Interviewer: What surface of the target does this antibody Fv cover?

Designer: It covers a patch of profilin from Cyclophyllidea where the protein's two ends lie beside neighbouring loops. All the structures and outcomes here are computed, and none has been measured.

Interviewer: The target sequence is: MSWNEIVESILKYNGASCACLAGIDGNIWASSPDFKPTQAEILKMIKVASGTEAESFTVNGKKVITVKCGDNELSATGNDYAVDVRVLKTMVIITGNSKPKDIPGVNRLLATAGNAMAEHLSHSGY

The starting design is: VH: QVQLQQSGPRLVRPSQTLSLTCAISGDSISTGGALDSWIRQSPSRGLEWLGRTYYLLKWQNDYAVSVKSRITVNPDTSRNQFTLQLNSVTPEDTALYYCARTPVGSEFPGFKYWGQGTLVTVSS VL: QSALTQPASVSGSPGQSITISCTGTSSDVGRDFAATWYQQHPDKAPKVLLYGGSIRASGVSSRFSGSKSGNTASLTISGLQAEDQADYHCSSYKTDSELVFGGGTKLTVL

Predicted complex (target, then binder):
């Protein structure tokens, strides 16, 4: 299964409309169209997920506010994106929605997808 | 170019500790996101993954159940190395020992770089 | 005993296709049995051929392909060549923290 197929798999979860898979170095392996966070943004998300405090940061150039972070997990939301971030041993999984105001509780839906994909990829050696 | 260079004794007496070192050049052990492992190979058991060290929030280890009570794998960030210590060895620990690295940024979840191998004989 | 079972040896003639199997020996072989395959020539460290069950590592010939069915992964080498004579190893994660290898398969090219 290619990394593009894994992105497509994520997009089939309720509430997931964008996704990005990257190495822990912040380089993108695959992402959905029009969702390409920069390397700097990805490295920042990794740090916040690890527990480094940040009230806000950007994803794909748009501001988000941290909802919950720590233990290699990050949930954030803003006007343009909601994201769930999972940091594994060697990669990061970013699951998002590009119209978060349209879906009440979207961060819970993104967490379901993020948790499933983190478990799957962790058991594949990532 | 990433290279792994092994060193350590090739003969160890039963009940002693087997100690090997793997020096990394062309990459940094301290960057997190890499996995650094020890693997051994013998005619009777084939390849055996023994354990690894990696940084995620803190330095962590995973060890194969078969050796978990006897093994330690440690990073040495100041020398850009990682080590294997296997306590209380027996002749069944005789094998060709490899260190191996899964580098940062690898889409491949296995071992991209391997050391040259060290044949360790455990015998009186 | 290895958690992954491979045939001890296989053989084929130049130009033929051969398949090497790798079967989980427990019902609990990871949620995604996505084998990694290594080729090892004599006196050399293993070299990765395939990962994720079927993804070729950089520089690996398209003659090497991988598939899976249930708890069995397969490596297929088409157009067999003399330099394909080597040992072949599969690996997979038994848990998120324990990697296991198959017993290895010696391929002889006749």
């Amino acid at each position: 299964m290619s990394w593009n197929e894994i992105v497509e798999s994520i997009l089939k979860y309720n509430g997931a409309s964008c996704a990005c898979l990257a190495g822990i170095d912040g380089n993108i392996w695959a992402s959905s169209p029009d969702f390409k966070p920069t390397q700097a943004e990805i490295l920042k998300m990794i740090k916040v997920a690890s527990g480094t405090e940040a009230e806000s940061f950007t994803v794909n150039g748009k501001k988000v506010i941290t909802v919950k972070c720590g233990d290699n997990e990050l949930s954030a939301t803003g006007n343009d994106y909601a994201v769930d971030v999972r940091v594994l041993k060697t990669m990061v999984i970013i699951t998002g929605n590009s119209k978060p105001k349209d879906i009440p509780g979207v961060n819970r839906l993104l967490a379901t997808a993020g948790n499933a994909m983190a478990e799957h990829l962790s058991h594949s050696g990532y | 170019q990433v290279q792994l260079q092994q060193s350590g004794p090739r003969l160890v007496r039963p009940s002693q500790t087997l100690s090997l070192t793997c020096a990394i050049s062309g990459d940094s052990i301290s960057t997190g996101g890499a996995l650094d492992s020890w693997i051994r190979q013998s005619p009777s058991r084939g390849l055996e993954w023994l354990g690894r060290t990696y940084y995620l929030l803190k330095w962590q280890n995973d060890y194969a159940v078969s050796v978990k009570s006897r093994i330690t794998v440690n990073p040495d960030t100041s020398r850009n190395q990682f080590t294997l210590q296997l306590n209380s060895v027996t002749p069944e620990d005789t094998a060709l020992y490899y260190c191996a690295r899964t580098p940062v940024g690898s889409e491949f979840p296995g071992f991209k770089y391997w050391g040259q191998g060290t044949l360790v004989t455990v015998s009186s | 005993q290895s958690a992954l079972t491979q045939p001890a040896s296989v053989s084929g003639s130049p130009g033929q296709s051969i398949t090497i199997s790798c079967t989980g020996t427990s019902s609990d072989v990871g949620r995604d049995f996505a084998a990694t395959w290594y080729q090892q020539h004599p006196d050399k460290a293993p070299k990765v051929l395939l990962y994720g069950g079927s993804i070729r590592a950089s520089g690996v010939s398209s003659r090497f392909s991988g598939s899976k069915s249930g708890n069995t992964a397969s490596l297929t080498i088409s157009g067999l060549q003399a330099e394909d004579q080597a040992d072949y190893h599969c690996s997979s994660y038994k848990t998120d923290s324990e990697l296991v290898f198959g017993g290895g398969t010696k391929l002889t090219v006749l």

How are residues identified?

Designer: Binder residues carry HC or LC for the heavy or light chain, and all others are profilin's. Numbering is sequential along each chain, with no antibody scheme.

Interviewer: HC Pro109 rests against Gly125 and Tyr126 at profilin's C-terminus. What does HC P109N do?

Designer: It is predicted to be severely damaging, and the complex cannot be modelled reliably. Proline may supply both a nonpolar surface and a shape for CDR-H3 that asparagine cannot. The start remains the working design.

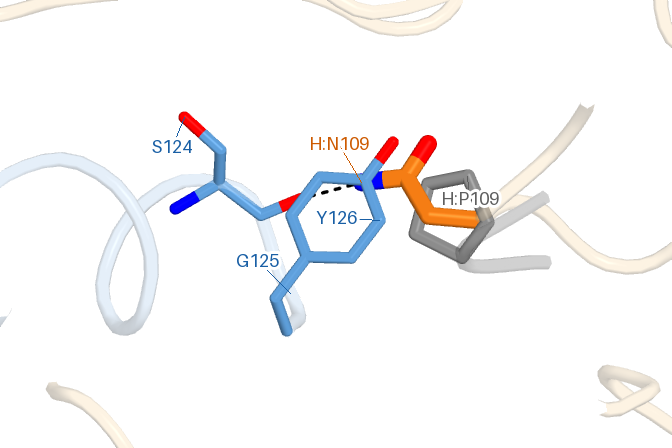
HC P109N beside Ser124, Gly125 and Tyr126, with the old side chain gray, the new one orange and target residues blue. These views use one predicted model apiece and draw its polar contacts as dashes; a bond that most other predictions lack is treated as absent in the text.

Interviewer: In the same loop, HC Ser106 only grazes Trp29 and Tyr126. What about HC S106P?

Designer: Predicted affinity rises, and this becomes the working design. The proline lies against Trp3 and Trp29, with backbone hydrogen bonds to Trp3 and Tyr126. Its ring probably suits these aromatic surfaces while steadying the loop.

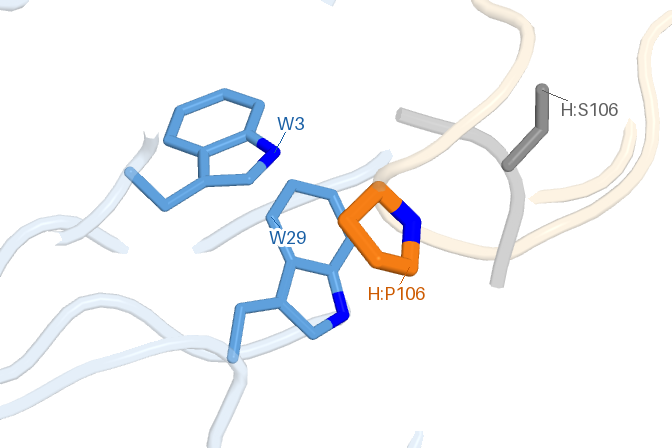
HC S106P with Trp3 and Trp29, the old binder laid onto the new pose.

Interviewer: HC Arg52, in CDR-H2, touches the like-charged Lys89, while HC Gly105, in CDR-H3, skims Trp29 and Tyr126. How does HC R52E with HC G105V fare?

Designer: The variant is expected to be a much weaker binder. Yet HC Glu52 and HC Asp62 both form salt bridges with Lys89, and the valine still skims Trp29. A backbone hydrogen bond from LC Asp96 to Lys89 is lost, and valine may strain CDR-H3, but the two replacements cannot be judged separately.

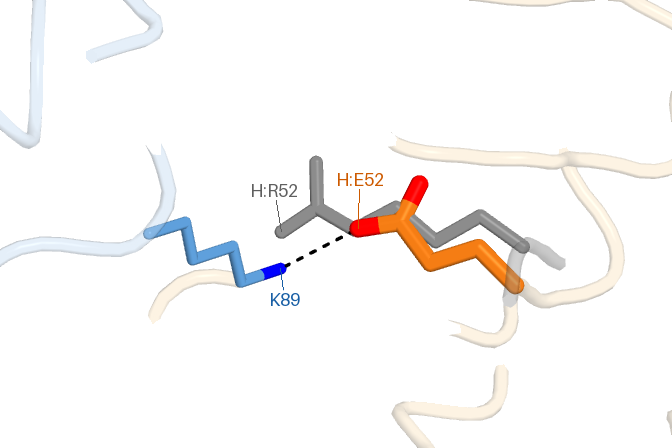
HC R52E beside Lys89.

Interviewer: HC Gly32, in CDR-H1, brushes Ile24, and LC Tyr93, in CDR-L3, lies against His123 and Gly125. What happens with HC G32L plus LC Y93Q?

Designer: Predicted affinity falls sharply, with no dependable model of the complex. Added bulk in one loop or lost aromatic packing in the other could be responsible.

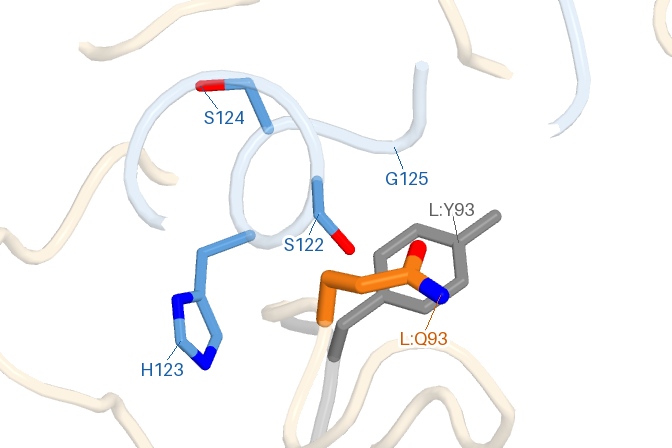
LC Y93Q with Ser122, His123, Ser124 and Gly125.

Interviewer: HC Leu56, in CDR-H2, nestles against Ile24 and Val87. And HC L56T?

Designer: That is predicted to be strongly deleterious. Threonine keeps Ile24 but loses Val87. Elsewhere, HC Phe108 gains Tyr126 and LC Tyr93 loses His123. A shorter, more polar side chain probably fills this hydrophobic patch poorly.

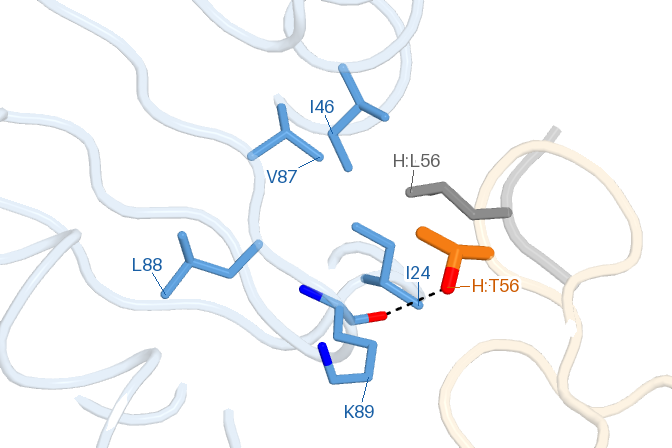
HC L56T among Ile24, Ile46, Val87, Leu88 and Lys89.

Interviewer: LC Tyr93 contacts His123 and Gly125, while LC Asp96 touches Ser122 and makes a backbone hydrogen bond to Lys89. What about LC Y93N with LC D96P?

Designer: The pair is predicted to be beneficial, and both join the working design. Asparagine keeps His123 and hydrogen-bonds to the Gly125 backbone. Proline retains the aspartate's contacts and adds His123. HC Asp62 also gains a salt bridge with Lys89, and LC Arg31 meets Glu119. CDR-L3 may fit the end of profilin's last helix better, though neither replacement can take sole credit.

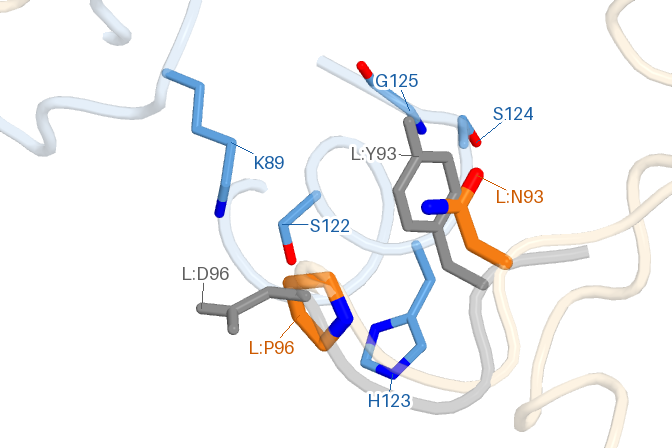
LC Y93N and LC D96P with Lys89 and Ser122 through Gly125.

Interviewer: HC Asp36, in CDR-H1, has no lasting contact with profilin. What does HC D36W do?

Designer: It is predicted to be advantageous and is carried forward. Tryptophan makes no consistent contact either, and LC Arg31 loses Glu119, so the contacts don't explain the gain. Better packing within the antibody is one possibility.

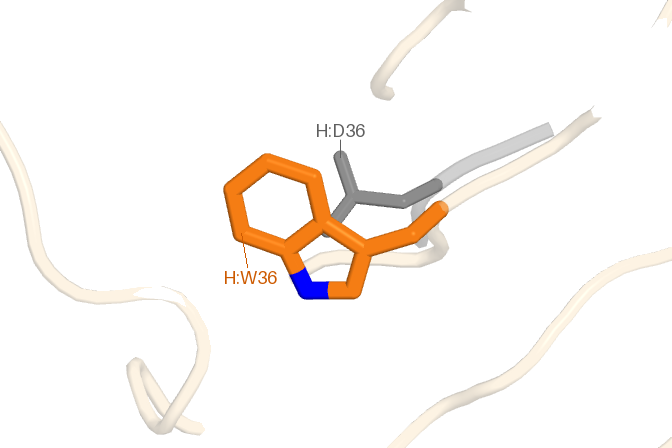
HC D36W, with no target residue near enough to draw.

Interviewer: HC Gly105 now just brushes Trp29. How does HC G105L fare?

Designer: Predicted affinity falls, so glycine stays. Leucine hardly engages Trp29 either, and neighbouring HC Pro106 loses its packing against Trp3. A large side chain here may nudge the loop out of position.

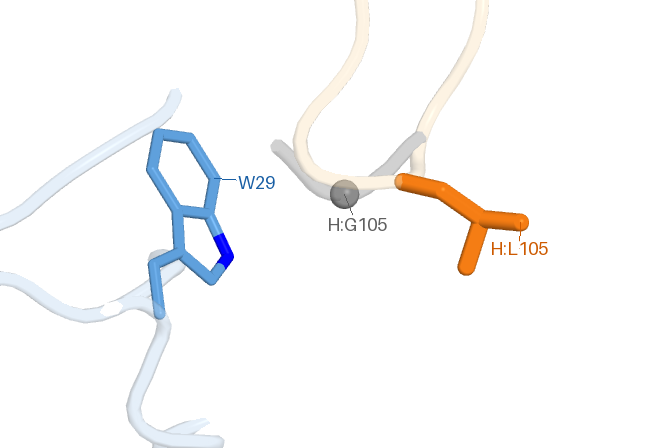
HC G105L beside Trp29.

Interviewer: HC Gly33, in CDR-H1, lightly meets Ile24 and Thr90, and HC Leu56 sits against Ile24 and Val87. What about HC G33D with HC L56I?

Designer: Together they are predicted to be highly damaging, and no trustworthy arrangement emerges. A charge near the nonpolar Ile24 could be costly, as could isoleucine's different branching, but this variant cannot distinguish the two.

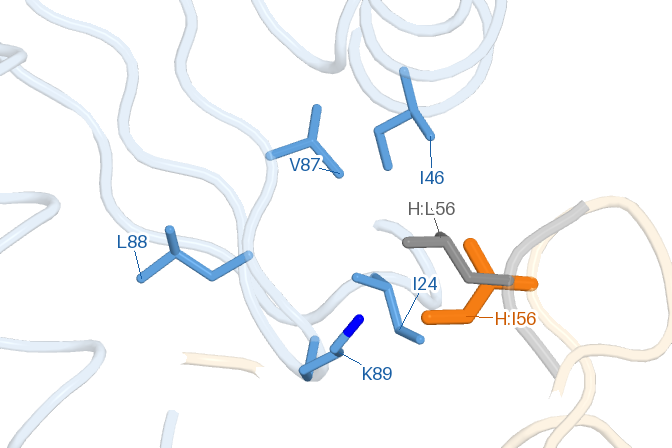
HC L56I among Ile24, Ile46, Val87, Leu88 and Lys89.

Interviewer: LC Pro96 touches Ser122 and His123 and has that backbone bond to Lys89. What follows from LC P96A?

Designer: It is predicted to be neutral, and the working design keeps proline. Alanine gives up the packing but preserves the backbone bond, while LC Asp32 gains a hydrogen bond to His120. The ring's contacts appear dispensable, or are compensated.

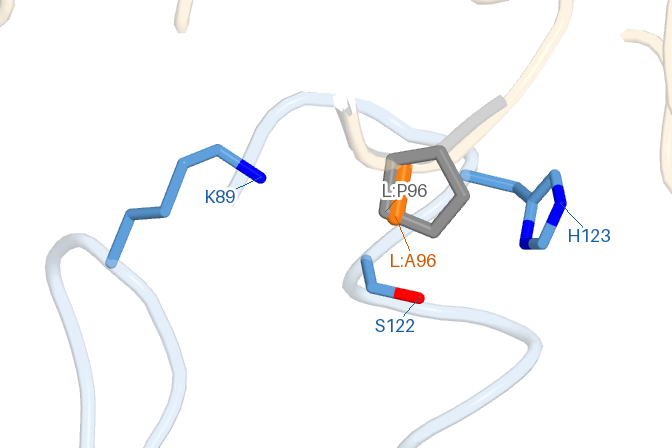
LC P96A with Lys89, Ser122 and His123.

Interviewer: And HC G33F, at the glycine that skims Ile24 and Thr90?

Designer: It is predicted to be tolerated, with no clear gain, so glycine remains. Phenylalanine lies against Ile24 and Asp25, HC Val104 reaches Ile24 and Thr90, and HC Tyr54 hydrogen-bonds to Lys89. However, HC Leu56 loses Val87, and Lys89 loses its packing with HC Arg52 and its bond with LC Pro96. The gains and losses seem to cancel.

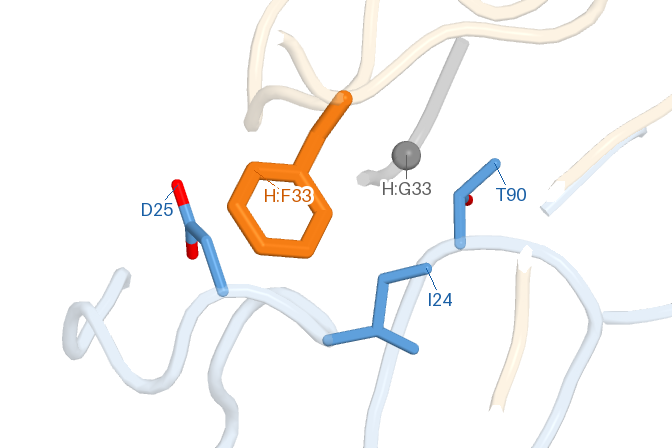
HC G33F with Ile24, Asp25 and Thr90.

Interviewer: HC Pro106 rests on Trp3 and Trp29, with a backbone bond to Trp3. What does HC P106F give?

Designer: The variant is expected to be a weaker binder. Phenylalanine keeps those interactions, and LC Asp32 gains a hydrogen bond to His120, so contacts alone don't account for it. Since proline also outranks serine, its restraint on the backbone may be what matters.

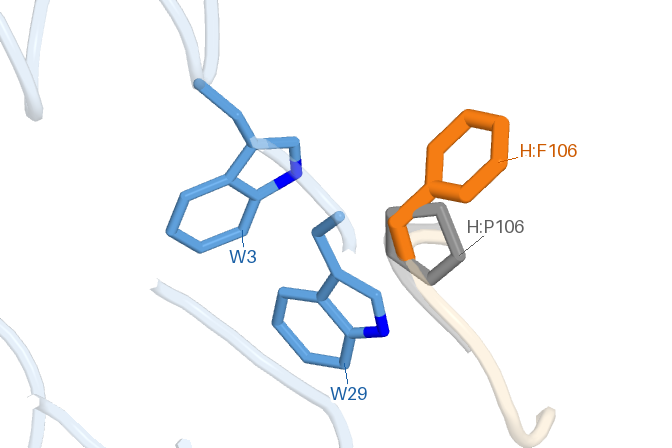
HC P106F beside Trp3 and Trp29.

Interviewer: Returning to LC Pro96, against Lys89, Ser122 and His123, what about LC P96G?

Designer: Predicted affinity falls steeply. Glycine merely grazes Ser122 and loses the backbone bond to Lys89 that aspartate, proline and alanine all make. Its flexibility probably lets the loop slip from the required shape.

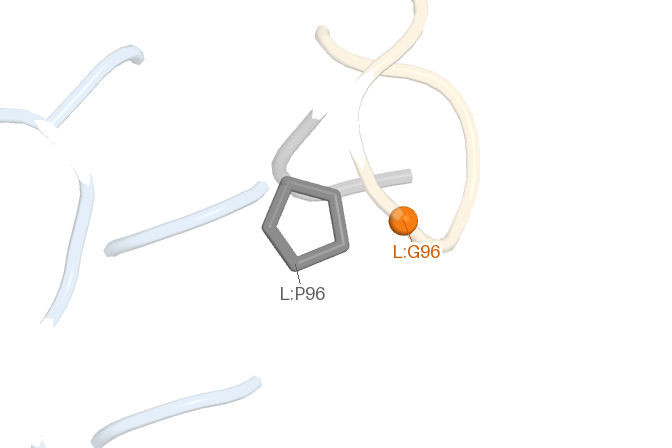
LC P96G, the old binder laid onto the new pose, with no target residue near enough to draw.

Interviewer: HC Leu35, in CDR-H1, leans on Thr90. How does HC L35G fare?

Designer: It is predicted to be very deleterious, and the binder cannot be placed with confidence. Removing the side chain may leave a gap beside Thr90 and loosen the loop.

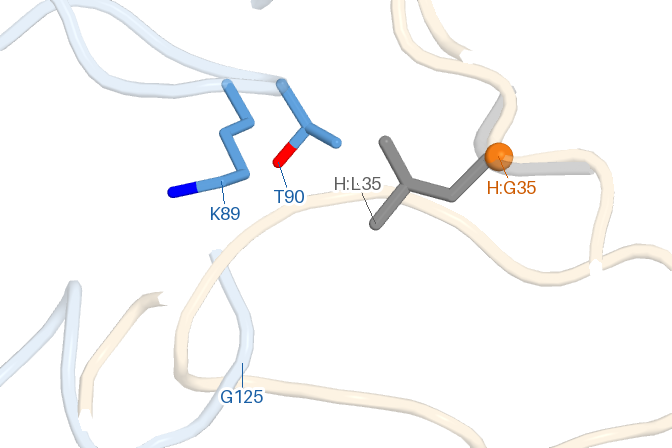
HC L35G with Lys89, Thr90 and Gly125, the variant laid onto the earlier design's pose.

Interviewer: HC Gly32 brushes Ile24, and HC Gly105 brushes Trp29. What about HC G32L with HC G105L?

Designer: Predicted affinity falls, and neither is kept. HC Leu32 contacts Ile24 and Asp25, and HC Leu105 contacts Gly23, Asp25 and Trp29. But HC Pro106 loses its packing against Trp3, as with HC G105L alone, which may outweigh the added contacts.

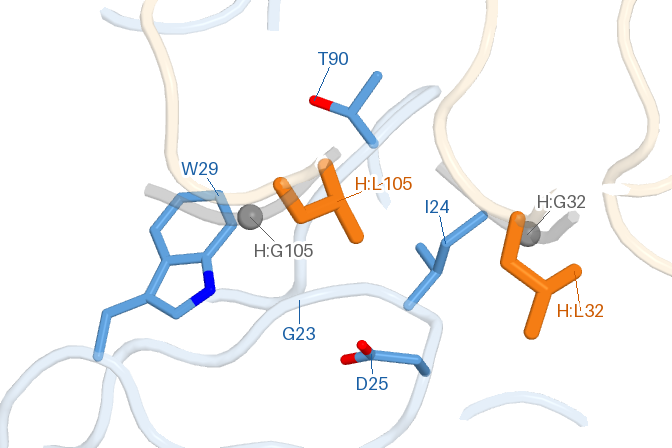
HC G105L and HC G32L with Gly23, Ile24, Asp25, Trp29 and Thr90.

Interviewer: Which design ranks highest overall?

Designer: The one carrying HC D36W, HC S106P, LC Y93N and LC D96P. It is expected to be a much stronger binder than the start, and its interface is modelled with confidence.

Its sequence is: VH: QVQLQQSGPRLVRPSQTLSLTCAISGDSISTGGALWSWIRQSPSRGLEWLGRTYYLLKWQNDYAVSVKSRITVNPDTSRNQFTLQLNSVTPEDTALYYCARTPVGPEFPGFKYWGQGTLVTVSS VL: QSALTQPASVSGSPGQSITISCTGTSSDVGRDFAATWYQQHPDKAPKVLLYGGSIRASGVSSRFSGSKSGNTASLTISGLQAEDQADYHCSSNKTPSELVFGGGTKLTVL

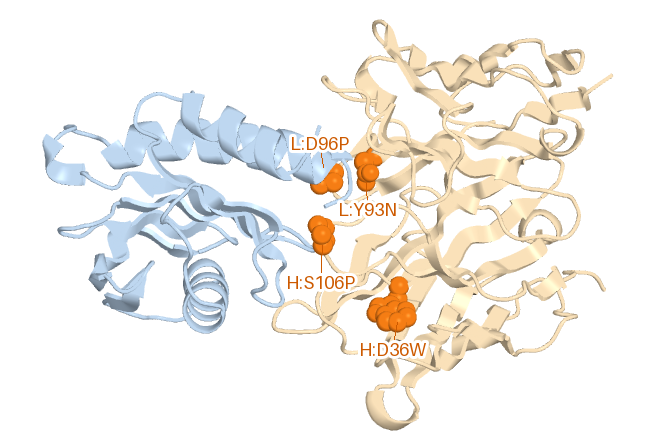
The whole final complex, with profilin pale blue, the binder pale orange and side chains that differ from the start as orange spheres.

Interviewer: What does this target want from a binder?

Designer: The predictions favor proline at HC 106 against Trp3 and Trp29, and at HC 109 against Gly125 and Tyr126. They favor leucine at HC 35 on Thr90, and at HC 56 across Ile24 and Val87. Near His123, they favor LC Asn93 paired with LC Pro96, where alanine also preserves the backbone bond to Lys89. Away from direct contact, HC 36 does better as tryptophan than aspartate. HC Arg52 and HC Tyr54 meet Lys89, and HC Leu57 covers Ile46 and Lys47, though no variant isolates their roles.

The predictions argue against shrinking the leucines at HC 35 and 56, placing glycine at LC 96, or adding bulk at HC 105. Extra contacts, even salt bridges, seem to bring little when they disturb the hold on Trp3 or the backbone bond to Lys89.